The target is phosphoglycerate kinase from Phyllobacteriaceae, a glycolytic enzyme, and the sequence used here may cover just one domain. Its site is a mostly helical surface where small and branched nonpolar side chains lie among charged ones, bordered by loops and strands.

Target sequence: MNVSGTLDGKTVIVRADLVGGLTPEFGRYLAGLATSGARVAVLAGYGSPQGDFNAALSLRRFVKPLKEASGVPVRFVAECVGGGAEAGLADTPFGTIALLENVRFHPDERRLSRAFAIRLSALGDYFSAPGELPEPAAAWIGELAAMLPAPETNLTEPA

The starting design is an 80-residue minibinder: MRELAERIEREIRRRGRSAEERGRYFDEIALSLVDNPELYILLGILVGAYRRYMKENGRMREFRRYIERLDRALRRARAQ

Folding the sequences together gives this model.
């Protein structure tokens, strides 16, 4: 049996630091995943909304910088878990990026991180959290990495 | 935990006579784990394995319905 090195038809979930981590290296990594055929679902936390929606902290503002860094079309998806996130991903073409809404709008992101990570794991095939994580890192990141395999690729991850 | 998840997936495939019956076994196992947060990594791995199975068999609409049921059960367990 051949193991494909391509990501055709796969959804790759990627944790991003949209404030400090939108480097050229990160943009190239996302582009590489997309060029390999993946639908890339970007997850990030931003600010301190304390588990509530806060329009000033929506990730919609990062659509343009993410497109500029990656050179790949970016679609904003106004939820990060559940049926709305699933529908938004289904509408996102393979080879492009979906930027999902701020995970910190959900109180479970911190309070019940394992349950939150289970819901995130249902969105994709692979999970990658490239780069240096903050100290302390949100627990769902490590939990999701334990639930989903890393993408099968020979791309160089940003440091 | 990954080894245990693989054994559980294998047993579901062995015992189930149809895709519907295998889905029912997954639901039963998932529901049995909902009240045990220490086993949620195992549950997450099983969800991923089942997603792959359902995707390969063209049954993603059914998988999403199971995930909605699981999500409701997880929320209910938190409310206790």
């Amino acid at each position: 049996m051949n193991v494909s090195g391509t990501l055709d038809g796969k959804t790759v979930i990627v944790r991003a630091d949209l404030v400090g981590g939108l480097t050229p290296e990160f943009g190239r990594y996302l582009a590489g995943l997309a060029t390999s055929g993946a639908r890339v679902a970007v997850l990030a936390g931003y600010g301190s909304p304390q588990g509530d929606f806060n329009a000033a902290l929506s990730l919609r503002r990062f659509v343009k910088p993410l497109k500029e860094a990656s050179g790949v079309p970016v679609r904003f998806v106004a939820e990060c878990v559940g049926g709305g996130a699933e529908a938004g991903l289904a509408d996102t073409p393979f080879g492009t990026i979906a930027l999902l809404e701020n995970v910190r709008f959900h109180p479970d992101e911190r309070r019940l991180s394992r349950a939150f990570a289970i819901r995130l794991s249902a969105l994709g095939d692979y999970f990658s959290a490239p780069g240096e994580l903050p100290e302390p890192a949100a627990a769902w990141i490590g939990e999701l990495a334990a639930m989903l395999p890393a993408p099968e690729t020979n791309l160089t991850e940003p440091a | 935990m990954r080894e245990l998840a693989e054994r559980i997936e294998r047993e579901i495939r062995r015992r189930g006579r149809s895709a519907e019956e295998r889905g029912r076994y997954f639901d039963e196992i998932a529901l049995s784990l909902v009240d045990n947060p220490e086993l949620y990594i195992l549950l997450g791995i099983l969800v991923g394995a089942y997603r792959r199975y359902m995707k390969e068999n063209g049954r993603m609409r059914e998988f999403r319905r199971y995930i909605e049921r699981l999500d409701r059960a997880l929320r209910r367990a938190r409310a206790q």

The binder's third and fourth helices lie across the target's A115, I118, A122 and M147, with salt bridges to the surrounding E86, D108, R119 and D125. All structures and outcomes here are computed predictions, and none has been verified by measurement. Replacements are always in the binder, and each mutant is compared with the parent, meaning the best design up to that point.

The first mutant changes I to R at position 67, in the fourth helix, where isoleucine rests against the target's A122. Provided this replacement is present, the starting design's hold on the target is predicted to loosen sharply. No reliable pose emerges. Burying a long, charged side chain may be costly in this sequence background, and the parent is kept.

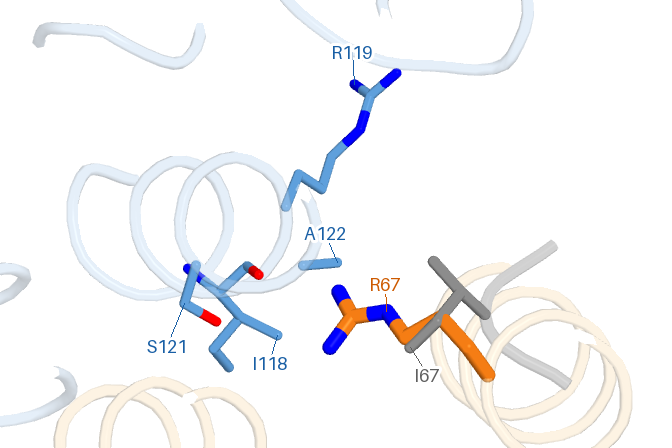
I to R at position 67, overlaid on the earlier pose, with the old side chain gray, the new one orange and the target's I118, R119, S121 and A122 blue. Each close-up shows one of several predicted models, with close polar atoms joined by dashes; a bond that most other predictions lack is treated as absent in the text.

In the third helix, L to F at position 43 replaces a leucine that sits against the target's I118. With phenylalanine installed, the design is expected to prove a far inferior binder. The model cannot place it with confidence. Both residues are hydrophobic, so the likely difficulty is fitting a broad, rigid ring where leucine sat.

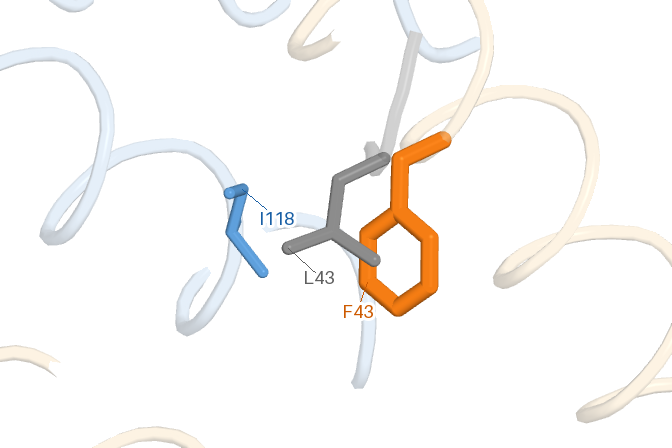
L to F at position 43, beside the target's I118.

One mutant pairs L to Q at position 70 with D to A at position 71, in the fourth helix. The leucine grazes the target's I118, and the aspartate forms a salt bridge with its R119. The modeled complex binds much less tightly than the parent's and has no dependable pose. Added polarity near a nonpolar patch and the loss of a charge pair could each contribute, but their effects cannot be separated.

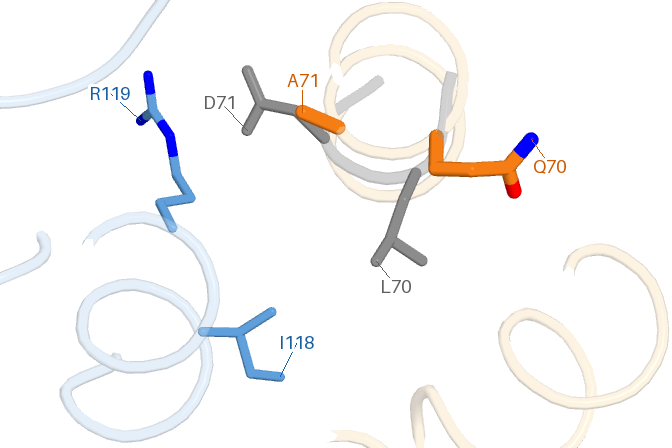
L to Q at position 70 and D to A at position 71, overlaid on the earlier pose, with the target's I118 and R119.

D to Y at position 71 exchanges that same partner of the target's R119 for an aromatic residue. The modeled complex suggests that this greatly loosens binding. The tyrosine lies against the target's D108, A115 and R119 and hydrogen bonds to D108, but the pose shifts. The binder's E68 now pairs with the target's R119, and its I67 and L70 settle against the target's I118. Meanwhile the binder's R2, Y40 and I41 lose contact with the target's A146, A115 and E143, respectively. The new contacts apparently do not repay the loss of the original bridge and seating.

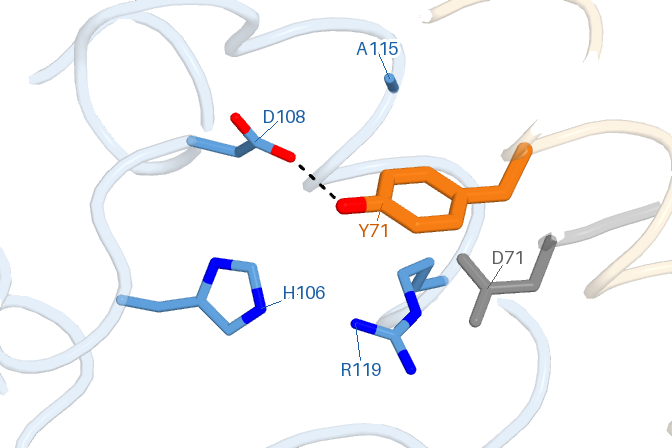
D to Y at position 71, with the target's H106, D108, A115 and R119.

I to F at position 41 enlarges a third-helix residue that touches the target's E143 and A146. This variant is predicted to be a much weaker binder than the parent. Its placement is uncertain, but a plausible reading is that the space suits a compact, branched side chain better than a ring.

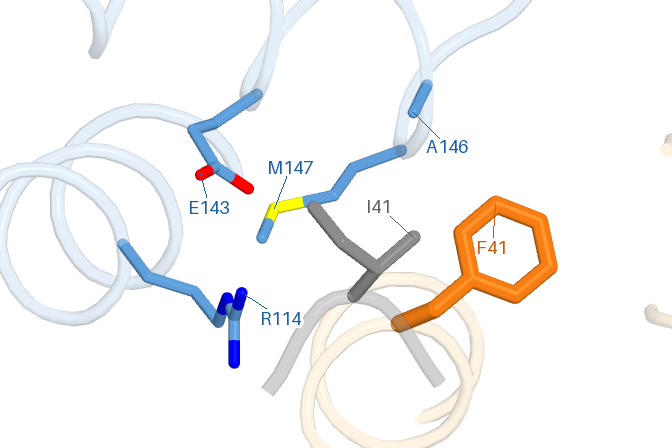
I to F at position 41, with the target's R114, E143, A146 and M147.

L to P at position 43 alters the leucine that meets the target's I118. The predicted consequence is severely weakened binding, with no trustworthy pose. Proline lacks the backbone hydrogen that a helix needs and offers less surface for packing. Taken with the phenylalanine result, this suggests that leucine's particular shape matters here.

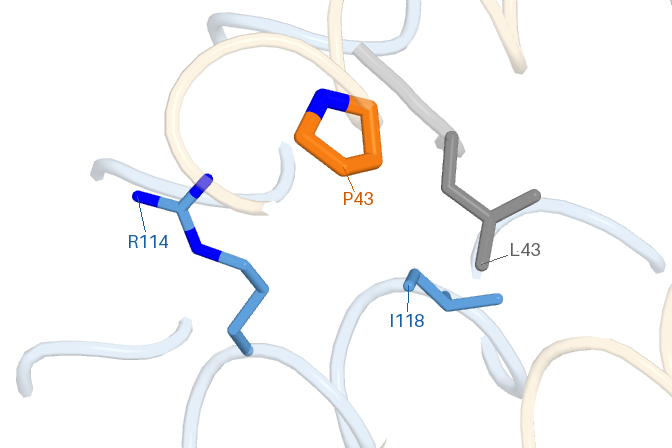
L to P at position 43, with the target's R114 and I118.

R to D at position 75 reverses a fourth-helix charge that sits close to the target's R119, which is also positive. Provided the aspartate is present, the binder's hold is predicted to tighten greatly. It forms a salt bridge with the target's R119, and turning repulsion into attraction probably outweighs its nearness to the target's acidic D108. Elsewhere, the backbone of the binder's G44 gains a hydrogen bond to the target's S121, and the binder's R64 and I67 reach the target's A87 and G82. The binder's R51 loses its hydrogen bond to the target's A122 backbone. This mutant becomes the parent.

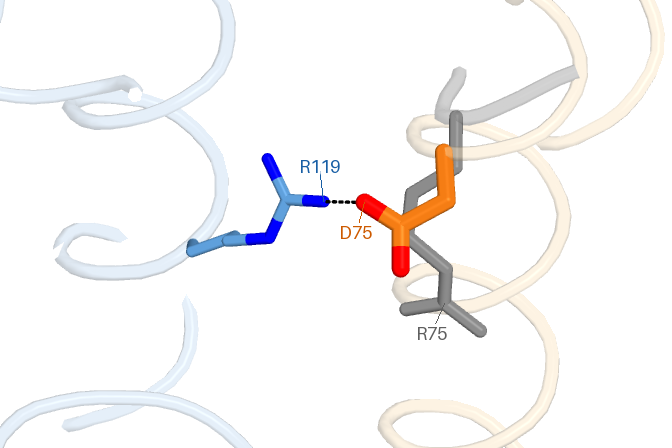
R to D at position 75, beside the target's R119.

I to F at position 67 replaces an isoleucine that now touches the target's G82, E86 and A122. With the ring installed, the design is expected to prove far inferior to the parent. No convincing pose is found. Glycine and alanine let a partner come close to the target's backbone, which may leave little room for rigid bulk.

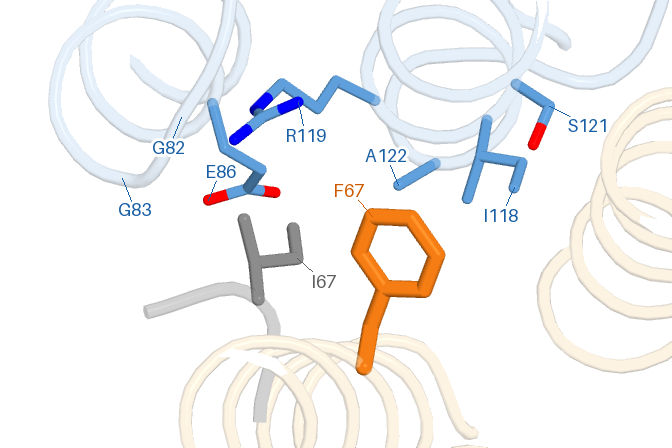
I to F at position 67, overlaid on the earlier pose, with target residues including G82, E86 and A122.

In the first helix, R to Y at position 2 replaces an arginine that hydrogen bonds to the backbone of the target's A146. The resulting complex is computed to bind much less tightly than the parent's. Tyrosine finds no lasting contact with the target, although the binder's R78 gains packing against the target's D108. Arginine's reach and hydrogen-bond donors probably secure this edge of the interface.

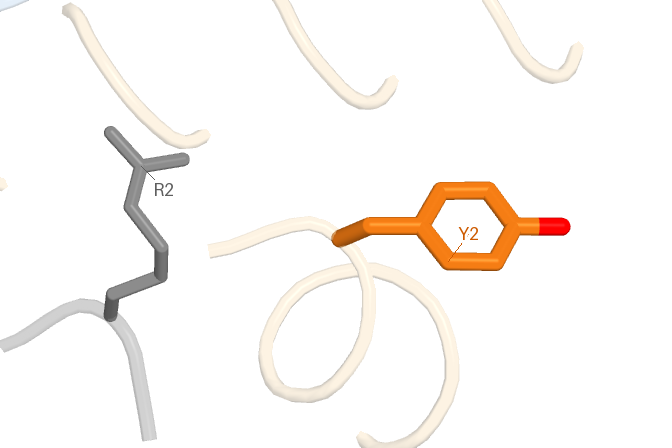
R to Y at position 2, with the old binder overlaid on the new pose and no target residue close enough to draw.

R to W at position 78 lies near the end of the fourth helix, where arginine bridges to the target's D108, leans on its L112 and sits near its positive R111. The modeled complex suggests that the replacement loosens binding. Tryptophan spreads over the target's L112, R114, A115 and I118. However, the binder's Y40 trades the target's A115 and I118 for E143 and M147, and the binder's P37 loses its backbone hydrogen bond to the target's R114. The large ring seems to compete with the tyrosine for the same surface.

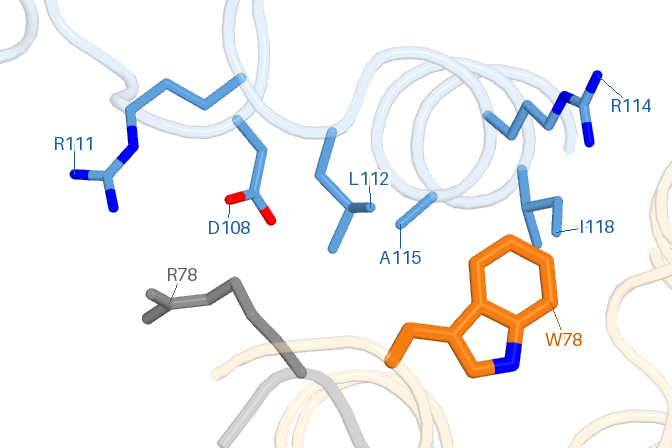
R to W at position 78, with the target's D108, R111, L112, R114, A115 and I118.

R to Y at position 64 changes a fourth-helix arginine that lies along the target's E86 and forms a salt bridge with it. This variant is predicted to be a far weaker binder than the parent, and the model settles on no clear pose. A neutral ring cannot reproduce the charge pair, which likely anchors this side of the site.

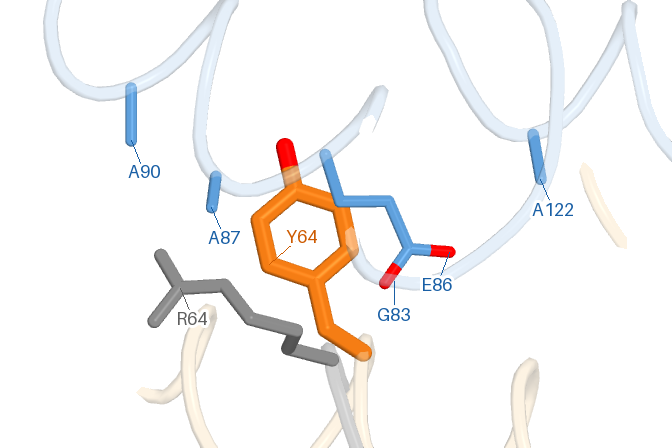
R to Y at position 64, with the target's G83, E86, A87, A90 and A122.

Another mutant combines I to R at position 67 with R to A at position 78. The isoleucine touches the target's G82, E86 and A122, while the outgoing arginine lies among the target's D108, R111 and L112. The predicted consequence is strengthened binding, and both replacements pass into the parent. The binder's R67 keeps the isoleucine's contacts and adds a salt bridge to the target's E86. Its A78 only brushes the target's L112, giving up both a bridge and a repulsion, and its R51 gains hydrogen bonds to the target's backbone at A122 and G124.

Arginine at position 67 fares badly by itself in the starting design, so its effect appears to depend on context. The binder's D75, its A78 or both may let the helix sit where the new charge finds a partner. Neither replacement in this pair can take the credit alone.

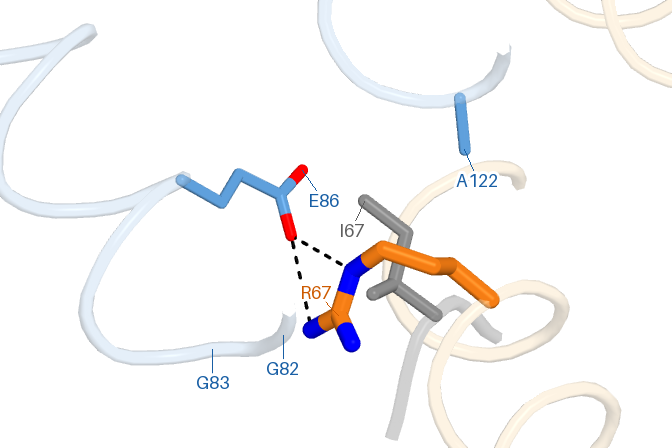
I to R at position 67, with the target's G82, G83, E86 and A122.

I to K at position 41 puts a charge where the parent's isoleucine lies against the target's R114 and E143. Provided lysine is present, the binder's hold is expected to loosen drastically. No reliable pose supports a pairing with the target's glutamate, and the neighboring arginine may repel it. As with phenylalanine, the loss of a compact nonpolar fit is a likely cause.

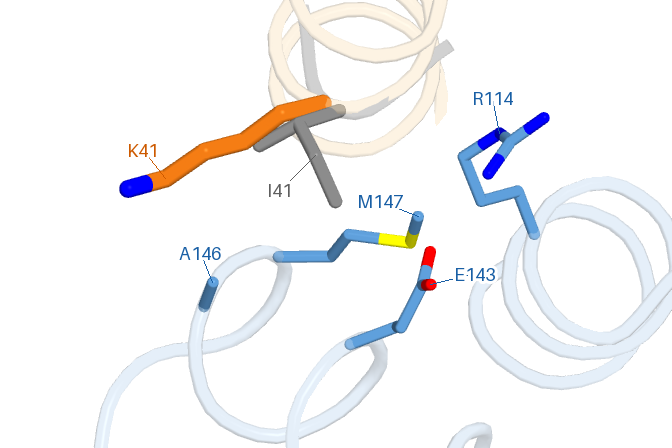
I to K at position 41, with the target's R114, E143, A146 and M147.

Y to F at position 66 removes the hydroxyl from a fourth-helix residue that has no consistent contact with the target. With phenylalanine installed, the design is predicted to prove a superior binder, and it becomes the parent. The new ring also stays off the target, and the only added interaction puts the binder's K55 near the target's like-charged K10. The contacts do not explain the gain, though an effect on the binder's own packing is possible.

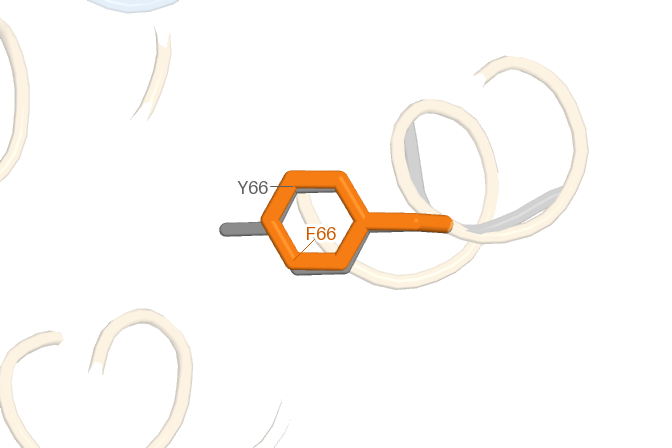
Y to F at position 66, with no target residue close enough to draw.

E to P at position 38 falls in the loop before the third helix, where glutamate only skims the target's R114. The modeled complex binds about as tightly as the parent's. Proline makes the same glancing contact, while the binder's R51 loses its hydrogen bond to the target's A122 backbone. The loop seems to accept proline without benefiting from it, and the parent stands.

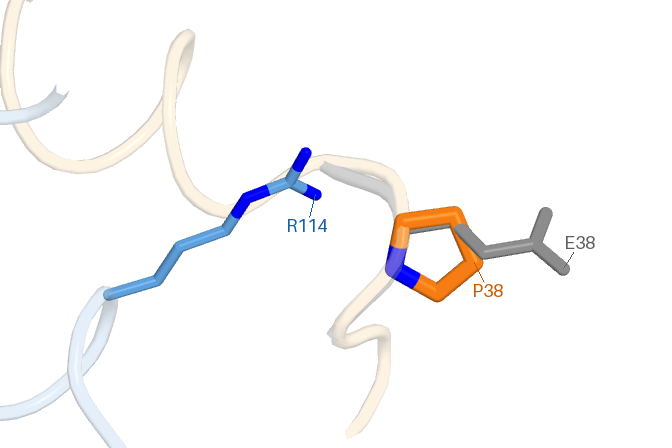
E to P at position 38, beside the target's R114.

Y to H at position 40 shrinks a third-helix ring that covers the target's R114, A115 and I118. The modeled complex suggests that binding is essentially unchanged. Histidine still meets the target's R114 and I118, though not A115, so a smaller ring may supply most of the useful packing. The tyrosine is retained.

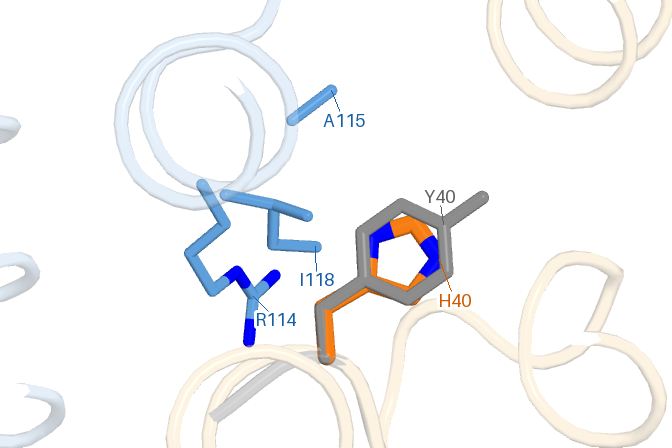
Y to H at position 40, with the target's R114, A115 and I118.

R to K at position 52 changes a third-helix residue in faint contact with the target's D125, L148 and P149. In predicted binding, this variant is little different from the parent. Lysine keeps the charge but makes no persistent contact, which suggests that the arginine's light touches contribute little. The replacement is not carried forward.

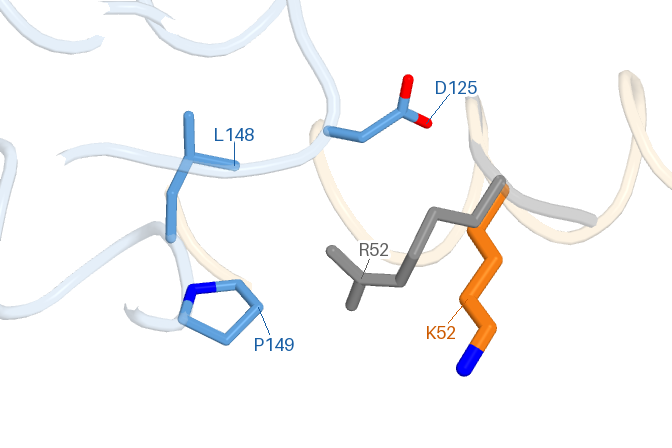
R to K at position 52, with the target's D125, L148 and P149.

I to E at position 45 comes together with D to R at position 71. The isoleucine, in the third helix, rests on the target's M147, and the aspartate pairs with the target's R119. The computed consequence is greatly weakened binding, without a credible pose. One replacement sets a charge against a nonpolar side chain and the other turns a charge pair into a likely repulsion, so either or both could be responsible.

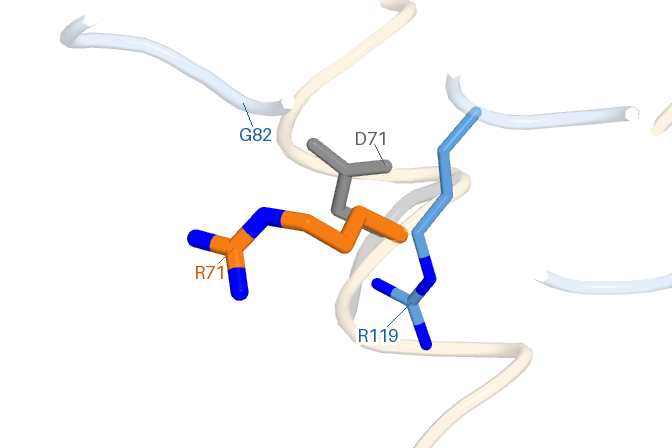
D to R at position 71, overlaid on the earlier pose, with the target's G82 and R119.

K to A at position 55 trims a third-helix lysine that hydrogen bonds to the target's G9 backbone, bridges to its D125 and sits near its K10. Provided alanine is present, the binder's hold is predicted to stay about the same. Alanine makes no regular contact, and the binder's R51 loses its hydrogen bond to the target's G124 backbone. Relief of the repulsion between the lysines may offset these losses. The parent is unchanged.

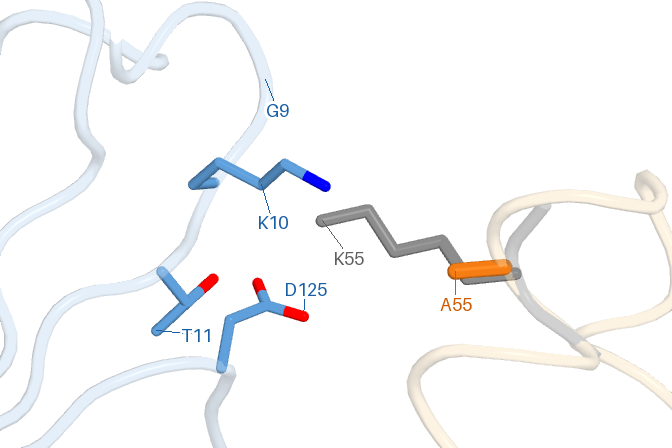
K to A at position 55, with the target's G9, K10, T11 and D125.

The best design overall carries Y to F at position 66, I to R at position 67, R to D at position 75 and R to A at position 78. It is predicted to bind far better than the starting design, and its interface is modeled with confidence.

Its sequence is: MRELAERIEREIRRRGRSAEERGRYFDEIALSLVDNPELYILLGILVGAYRRYMKENGRMREFRRFRERLDRALDRAAAQ

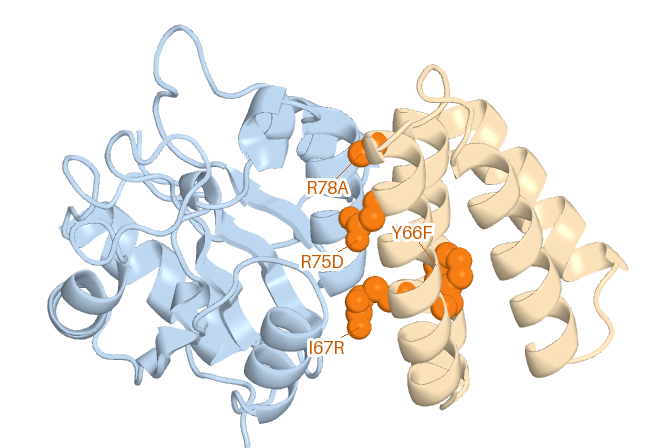
The whole final complex, with the target pale blue, the binder pale orange and the side chains that differ from the start as orange spheres.

Against this target, the predictions favor a closely fitted nonpolar center. The binder's I41 lies against the target's R114 and E143, and its L43 against the target's I118, and both positions do best with these medium-sized aliphatic side chains. The binder's I45, V47, F63 and L74 complete the cover over the target's M147, A122 and I118, although none is tested alone. Position 40 accepts either tyrosine or histidine.

Around that center, the predictions favor complementary charges: aspartates at positions 71 and 75 for the target's R119, and arginine at position 64 for its E86. Arginine at position 67 also pairs with that glutamate, but is favored only in designs that also carry D75 and A78. Arginine is preferred at position 2, where it reaches the target's A146 backbone, and the binder's untested R51 engages the target's D125 and nearby backbone. Phenylalanine is favored at position 66 despite lacking a steady target contact, while positions 38, 52 and 55 tolerate the replacements tried.

The predictions disfavor aromatic rings in place of the residues at positions 2, 41, 43, 64, 67, 71 and 78, even where a ring adds contacts. They also argue against proline at position 43, lysine at position 41 and a positive charge facing the target's R119.